# Tuning a minibinder against a bacterial deaminase

The target is a deaminase from Pseudomonadota.

Target sequence: MDCTAHAEIQVIGDASRKEQSVSLRGATLIASGEPCALCYMAIRMAGIRNVRIVADRYEARDNGFDYLWTYQYLNPALIDELDVVTLVNDRKLYPFQMARMGVRN

Starting minibinder, 64 residues: MSFYFAALLIPKGKKKKVYVSPEGEGSESSSKAKKKLKDLAKKTDDVDEIIEALIDAAAAAAKN

Predicted structure:
């Protein structure tokens, strides 16, 4: 079990290994929920500037993923240097609604 | 964590590389949704064309 194995961390790591590069400059990351502070730092470390978000941090909080507390430990300048765009879509919460947290277990 | 989903689009001139996070791995429906997302993301930079496929892949992963 790995408390740091967020979707963003895993895809960045996988891509870095397969591209054989610690830099993913020029890449765009699209996430179903807004990255927490840990993932924003990983995005910055990888050199990724283009970030697209489906559900924002408050929508994620309201749907069981409360990472709001993490942002107080992140200098907002880090996010300001990125190109973060929250996408508009009527189905933005559909993945959260389909999440049957603990249903199979 | 199992329903958070991410995709990474890497430009290689005209040959884009697309990586997706592992949520839903092993599910046929998730694999199909991921393939559709990857195919679209290689053909277009239009976020509006990609977002529906991304939402579908995220939902399929979350369901399984």
């Amino acid at each position: 079990m790995d408390c740091t194995a967020h979707a963003e961390i895993q895809v960045i790591g996988d891509a870095s290994r397969k591209e054989q590069s610690v830099s993913l400059r020029g890449a765009t990351l699209i996430a179903s929920g807004e990255p927490c502070a840990l993932c924003y730092m990983a995005i910055r470390m990888a050199g990724i500037r283009n970030v697209r978000i489906v559900a924002d941090r408050y929508e994620a909080r309201d749907n069981g993923f409360d990472y709001l507390w993490t942002y107080q430990y992140l200098n907002p300048a880090l996010i300001d240097e990125l190109d973060v765009v929250t996408l508009v879509n009527d189905r933005k919460l559909y993945p959260f609604q389909m999440a049957r947290m603990g249903v199979r277990n | 964590m199992s329903f958070y989903f991410a995709a990474l689009l890497i430009p290689k001139g005209k040959k884009k590389k697309v990586y997706v996070s592992p949520e839903g791995e092993g599910s046929e429906s998730s694999s199909k949704a991921k393939k559709k997302l990857k195919d679209l993301a290689k053909k277009t930079d239009d976020v509006d064309e990609i977002i529906e496929a991304l939402i579908d892949a995220a939902a399929a992963a979350a369901k399984n």

All structures here are computed, and every effect on binding is a judgment drawn from the modelled interface rather than a measurement.

## The N-terminal loop and the helix face

Round 1 makes two changes to the binder, Y4T and I51L. Tyr4, in its N-terminal loop, rests against the target's Gly33, Phe65 and Phe96, while Ile51, in its second helix, touches the target's Leu87 and Asn89. The pair is predicted to be neutral, so the starting sequence remains the working design. Thr4 leaves the aromatic patch and hydrogen-bonds to the target's Glu8 and Gly33, which may offset the loss. Leu51 keeps the same neighbours.

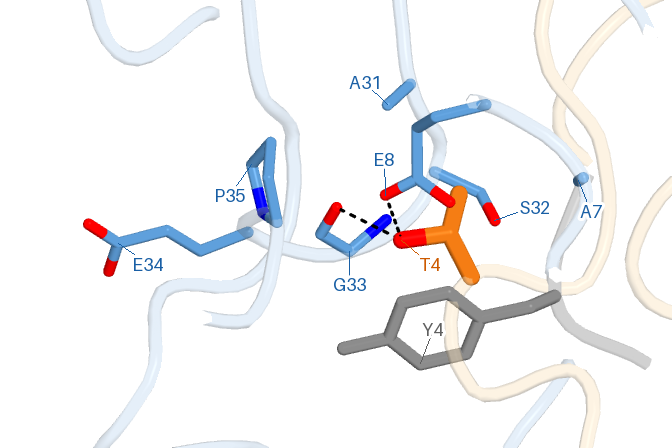
Y4T near target Glu8, Ser32 and Gly33, with the old side chain gray, the new one orange and the target's residues blue. Only one of the repeated predictions is pictured each time, with dashes for its possible hydrogen bonds; the text follows the consensus of the predictions, so the two can differ.

Round 2 tries L54I and I55R on that helix. Leu54 touches the target's Ile30, and Ile55 nestles among its Val54, Asn89, Arg91, Tyr94 and Pro95. Together the changes are predicted to weaken binding sharply. The binder shifts position, and although Ile54 still reaches Ile30, Arg55 retains only Val54. A long, positive side chain probably suits this largely nonpolar pocket poorly, especially beside the target's own arginine.

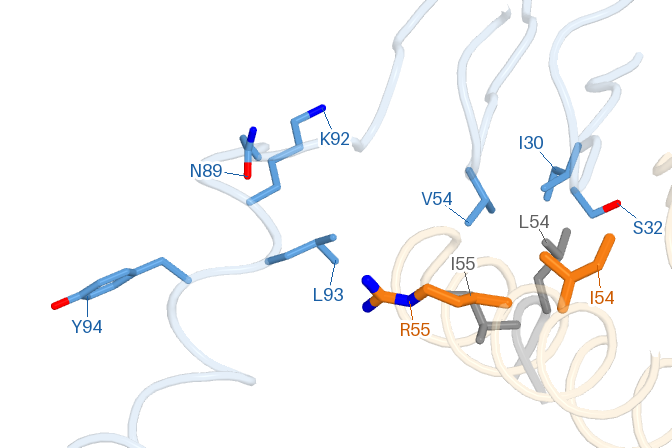
I55R and L54I with target Ile30, Val54, Asn89 and Tyr94.

Round 3 combines F3H with Y4F. The binder's Phe3 only grazes the target, whereas Tyr4 sits on the aromatic patch and hydrogen-bonds to the backbone of target Glu34. The result is predicted to be neutral. His3 meets the target's Met1, and Phe4 touches its Phe65 and Ala99, suggesting that the tyrosine hydroxyl is dispensable.

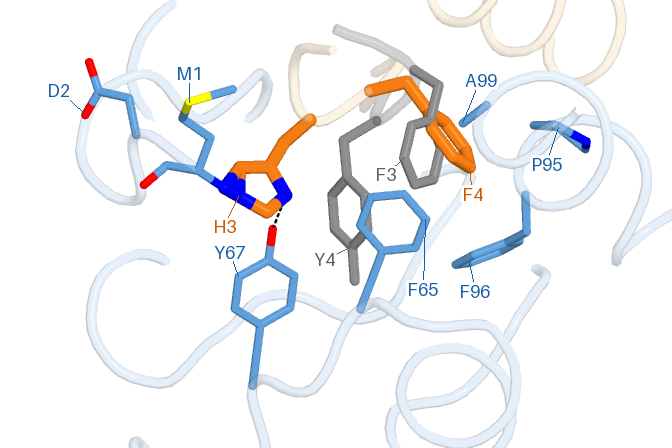
Y4F and F3H with target Met1, Phe65, Phe96 and Ala99.

## The strand pairing and its neighbours

Round 4 introduces F5L and A7K. Both old residues make backbone hydrogen bonds with the target, Phe5 to Ser32 and Ala7 to Ile30, as the binder's first strand pairs with a target strand. The changes are predicted to be strongly deleterious. Both positions lose those bonds and keep only faint contact. Lysine may be too large and charged for this tight seam, though the leucine could contribute too.

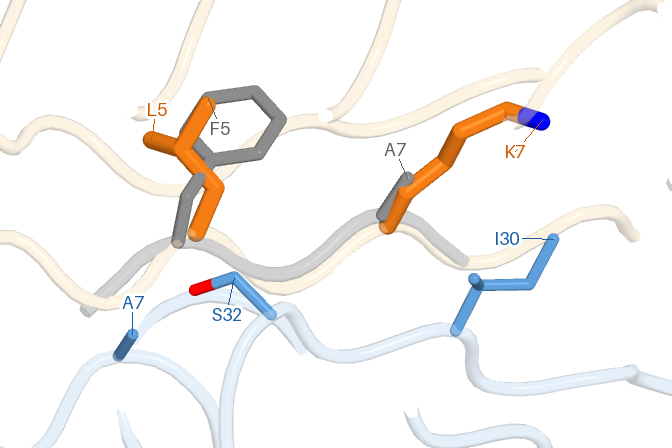
F5L and A7K beside target Ala7, Ile30 and Ser32.

In round 5, V20L alters a second-strand residue that skims the target's Val11, and L54Q replaces the helix leucine lying against target Ile30. This is predicted to weaken binding. Leu20 remains peripheral, while Gln54 leaves Ile30 and other binder residues move in. A polar amide is probably a poor cover for that hydrophobic side chain.

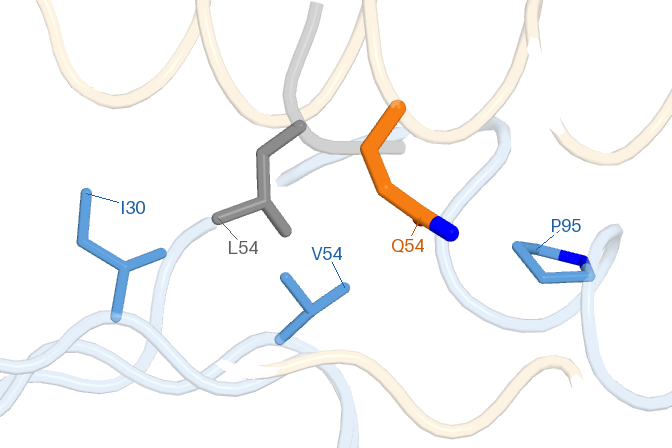
L54Q with target Ile30, Val54 and Pro95.

Round 6 brings F3V, F5M, A6E and K63V. The binder's Phe3 and Lys63 make only glancing contact, Phe5 bonds to target Ser32, and Ala6 touches target Ala7 and Glu8. The set is predicted to leave binding about the same. Glu6 takes over the backbone bonds to Ser32, so the pairing appears able to slide by one residue. Met5 settles against the target's Ser32 and Phe96, Val63 reaches its Met98, and Val3 has no lasting partner.

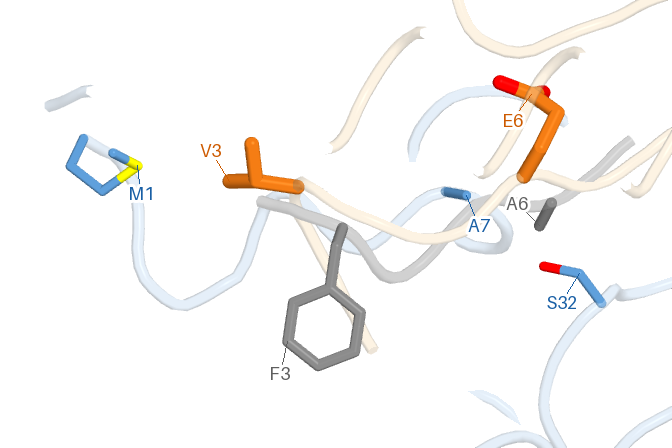
F3V and A6E near target Met1, Ala7 and Ser32, with the old binder laid onto the new pose.

Round 7 enlarges two alanines with A6L and A59L. Ala6 lies by the target's Ala7 and Glu8, and Ala59 by its Tyr94 and Met98. The combination is predicted to be deleterious. Leu6 bonds to Ser32 much as Glu6 did, and Leu59 touches Tyr94 and Pro95. Meanwhile, binder Leu54 loses target Ile30 and binder Ile55 loses Tyr94, so the extra bulk at 59 may prop the helix away.

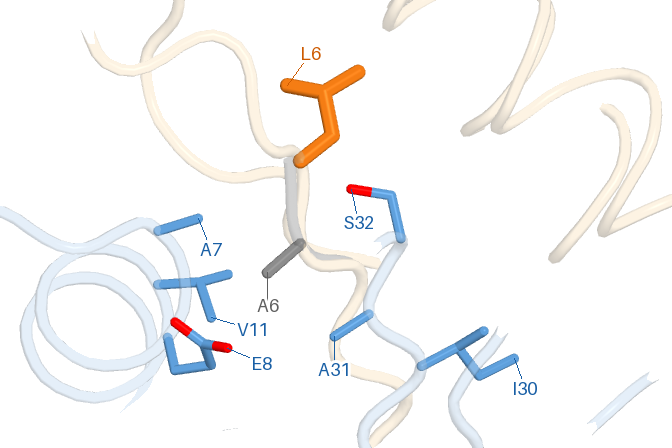
A6L among target Ala7, Glu8, Ile30 and Ser32.

## The helix, its polar rim and the flanking loops

Round 8 tests F3M and E52D. Phe3 is marginal to the interface, but Glu52 hydrogen-bonds to the target's Asn89 and forms a salt bridge with its Arg91. The pair is predicted to be neutral. Met3 makes no stable contact, and Asp52 preserves both interactions. Either acid seems able to serve here.

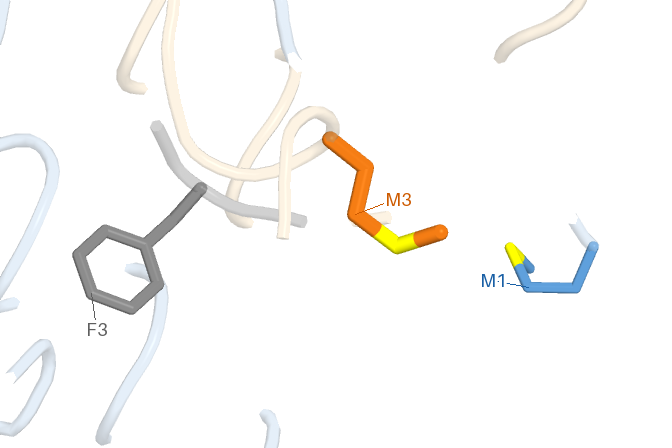
F3M near target Met1, with the old binder laid onto the new pose.

Round 9 pairs F3L, at the same lightly engaged loop position, with I55A, in the pocket between the target's Val54 and Pro95. Binding is predicted to weaken greatly. Leu3 just brushes target Met1, and Ala55 holds on to Pro95 alone. The binder's Glu52 also loses its hydrogen bond to Asn89. Since neutral rounds have accommodated several residues at position 3, the underfilled pocket is the likelier cause.

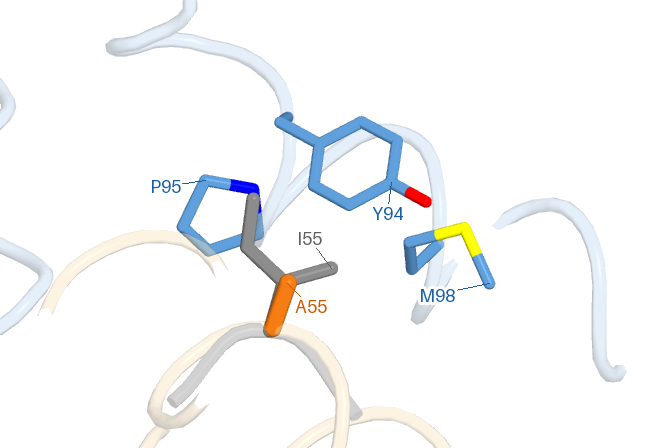
I55A with target Tyr94, Pro95 and Met98, with the old binder laid onto the new pose.

Round 10 makes F3Q, A6Q, K12P and A62D. Beyond the loop residues Phe3 and Ala6, these affect Lys12, which forms a salt bridge with the target's Glu19, and Ala62, which touches its Met98 and Ala99. The group is predicted to weaken binding. Gln3 has no regular contact, Gln6 bonds to target Ser32, and Pro12 lies against target Gly26 and Ala27. The lost salt bridge could be responsible, as could placing Asp62 against the same nonpolar neighbours.

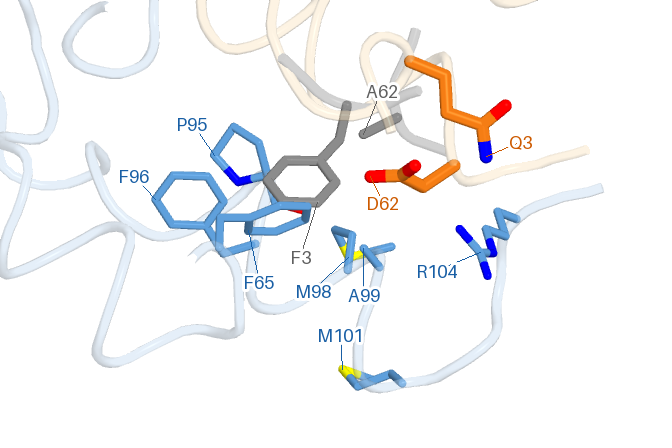
A62D and F3Q with target Phe65, Phe96, Met98 and Ala99.

Round 11 revisits Y4F, now with P22K. Tyr4 covers the target's aromatic patch, and Pro22, just past the binder's second strand, touches target Gln10. The effect is predicted to be neutral. Phe4 stays on Phe65, while Lys22 largely lets go of Gln10. Neither the hydroxyl nor the proline contact appears essential.

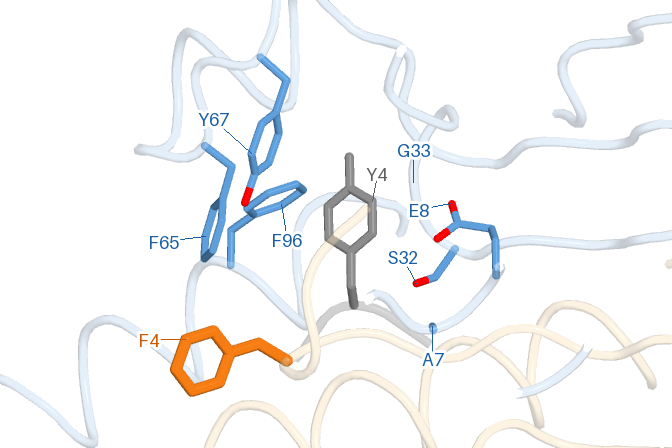
Y4F with target Gly33, Phe65 and Phe96.

Round 12 combines Y19F, I51E, D56Q and N64R. Tyr19 lies along the target's Ala15 and Lys18 and hydrogen-bonds to its Glu19. Ile51 touches target Leu87 and Asn89, Asp56 pairs with target Arg91, and Asn64 is unengaged. These changes are predicted to be deleterious. Phe19 loses the hydrogen bond and Gln56 the salt bridge, while Arg64 finds no partner. Glu51 bonds to Asn89, but binder Glu52 stops doing so. The net loss of polar interactions is a plausible explanation.

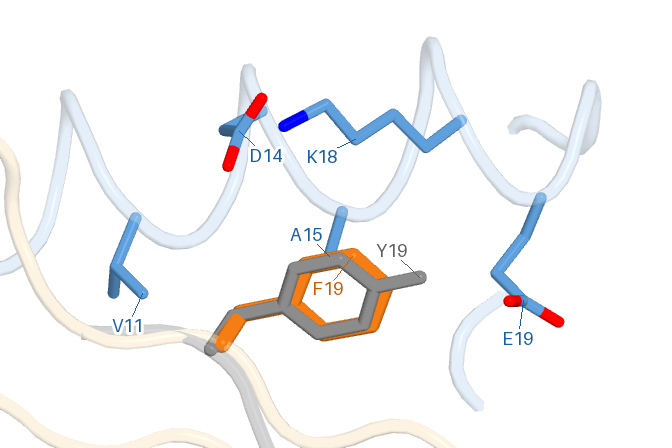
Y19F alongside target Ala15, Lys18 and Glu19.

## The two strands and the seating of the helix

Round 13 tries L8F and E52W. Leu8 fits among the target's Val11, Ala27 and Leu29, and Glu52 engages its Asn89 and Arg91. The pair is predicted to weaken binding severely. The binder moves, with Phe8 now making a backbone bond to target Ile30. Trp52 touches the old partners without the polar bonds, and neighbouring helix residues lose target Leu87 and Asn89. Either bulky ring might be responsible.

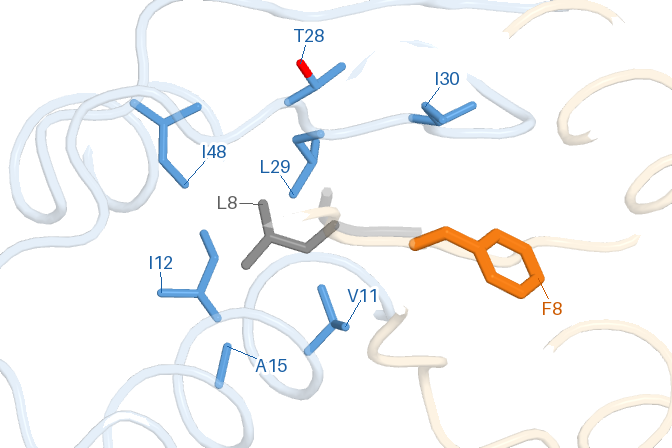
L8F among target Val11, Ile12, Leu29 and Ile30.

Round 14 makes A7F and S21L. The binder's Ala7 bonds to the backbone of target Ile30, and its Ser21 touches the target's own Ala7. The outcome is predicted to be strongly deleterious. Phe7 keeps the backbone bond and Leu21 reaches target Gln10 and Val11, yet the binder's helix loses its contacts with Leu87 at Val47 and Asn89 at Ile51 and Ile55. As with lysine in round 4, position 7 may lack room for a large side chain, although Leu21 adds bulk too.

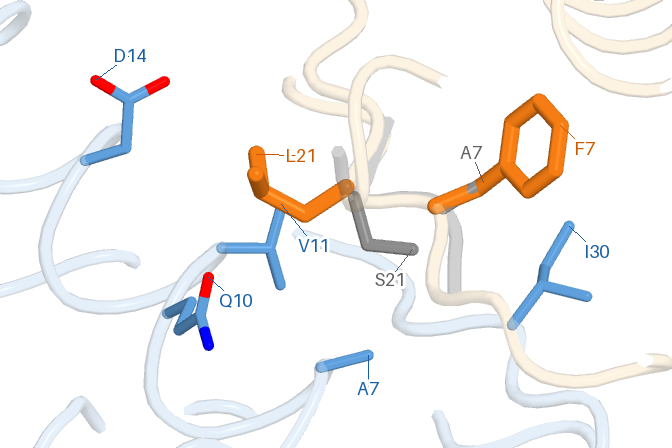
S21L and A7F with target Ala7, Gln10, Val11 and Ile30.

Round 15 returns to L8F, this time with E52L, again replacing the leucine by target Val11 and the acid by target Arg91. Binding is predicted to weaken sharply. Phe8 bonds to and leans on target Ile30, Leu52 scarcely reaches Asn89, and the same helix contacts vanish as in round 13. Both rounds add Phe8 and remove the acid, so they cannot separate the two effects.

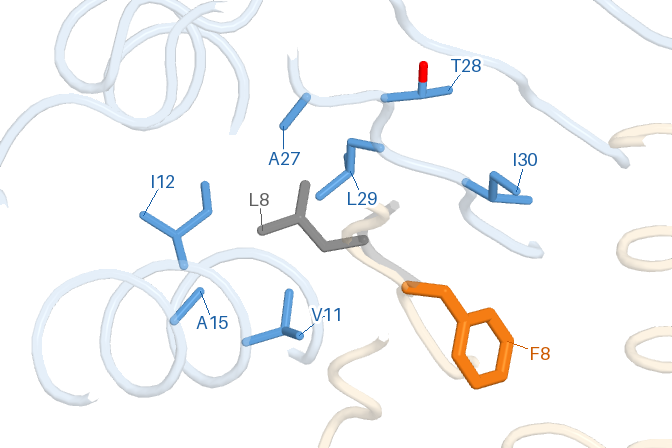
L8F with target Val11, Ala27, Leu29 and Ile30.

Round 16 brings together Y4F, A6V, S21A and I51T. Tyr4 sits on the aromatic patch, Ala6 and Ser21 both touch the target's Ala7, and Ile51 meets its Leu87 and Asn89. The set is predicted to strengthen binding and becomes the working design. Phe4 contacts the target's Phe65, Pro95 and Phe96, Ala21 fits against its Gln10 and Val11, and Thr51 keeps the old neighbours.

Val6 now bonds to target Ser32, with the strand pairing displaced by one residue. Valine favors extended backbones and may steady this arrangement. However, position 6 also made those bonds in rounds 6, 7 and 10 without a predicted gain, and no single change can take the credit.

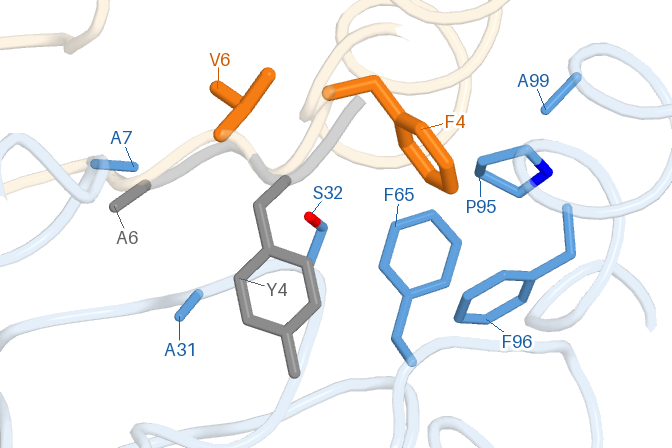
Y4F and A6V with target Ser32, Phe65, Pro95 and Phe96.

## The hydrophobic patches and the ends of the strand

Round 17 applies F5L, I10S, I55M and A59E to the new working design. Here Phe5 lies on the target's Gly33, Phe65 and Phe96, and Ile10 makes a backbone bond to its Thr28. Ile55 fills its pocket, with Ala59 against target Tyr94 and Pro95. The changes are predicted to be highly deleterious. The binder shifts, Leu5 takes the Ser32 bonds from Val6, and Ser10 loses Thr28. Met55 touches only the target's Val54 and Lys92, and Glu59 only Pro95. Disruption of both strand and helix probably contributes.

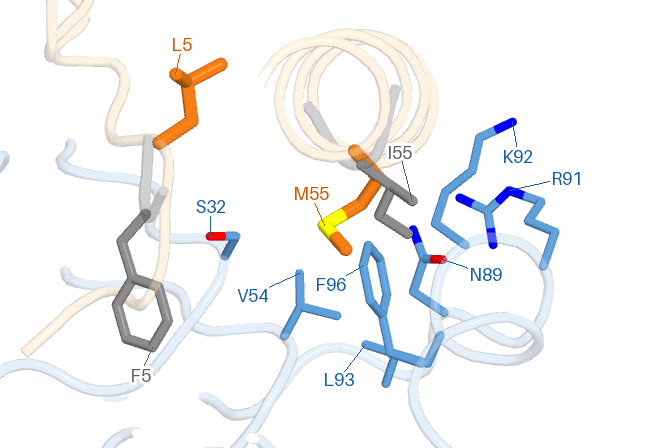
I55M and F5L with target Ser32, Val54, Lys92 and Phe96.

Round 18 tests F3H and P11R. In the working design, Phe3 touches the target's His6 and Phe65, while Pro11 only skirts its Glu19 and Ala27. The pair is predicted to be beneficial and is carried forward. His3 has no persistent contact. Arg11 forms a salt bridge with Glu19, lies along target Leu24 and Ala27, and hydrogen-bonds to the backbone of target Leu24 and Arg25. Arginine is the likelier source of the gain, since its long, positive side chain suits an acid flanked by backbone carbonyls.

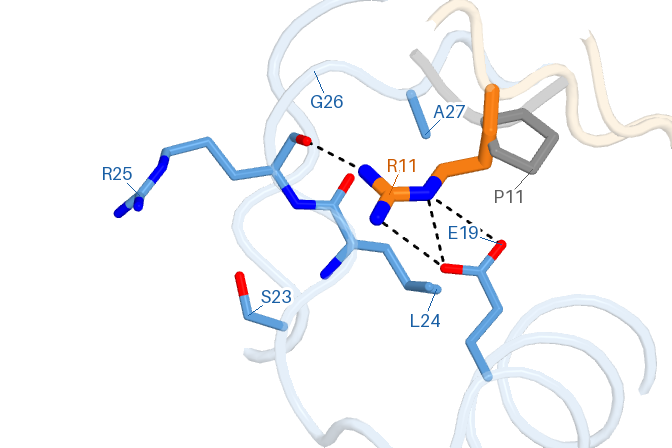
P11R with target Glu19, Leu24, Arg25 and Ala27.

## What this target wants

The best design comes from round 18 and carries F3H, Y4F, A6V, P11R, S21A and I51T. Its modelled interface is confident, and it is predicted to bind much more strongly than the starting design.

Final sequence: MSHFFVALLIRKGKKKKVYVAPEGEGSESSSKAKKKLKDLAKKTDDVDEITEALIDAAAAAAKN

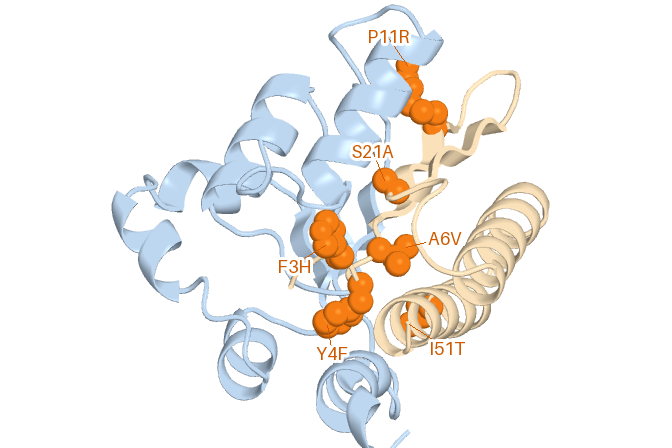
The final complex, with the target pale blue, the binder pale orange and side chains that differ from the start as orange spheres.

The predictions favor a binder strand paired with the target's, with Val6, Leu8 and Ile10 bonding to target Ser32, Ile30 and Thr28. At one end, aromatic residues at binder positions 4 and 5 cover the target's Phe65 and Phe96. At the other, Arg11 and Tyr19 engage its Glu19. Small residues at binder positions 7 and 21 fit against target Val11.

On the binder's helix, the predictions favor isoleucine at 55, since every variant replacing it fared much worse. Leu54 covers target Ile30, alanines at 58, 59 and 62 sit close to the target's helix from Tyr94 to Ala99, and acids at 52 and 56 pair with its Arg91. Binder positions 3 and 51 appear more forgiving.

The predictions argue against bulk at binder positions 7, 8 and 59, polar or charged residues at 54, 55 and 62, and removing the acids facing Arg91. Because every round combines changes, these preferences remain inferences about the individual positions.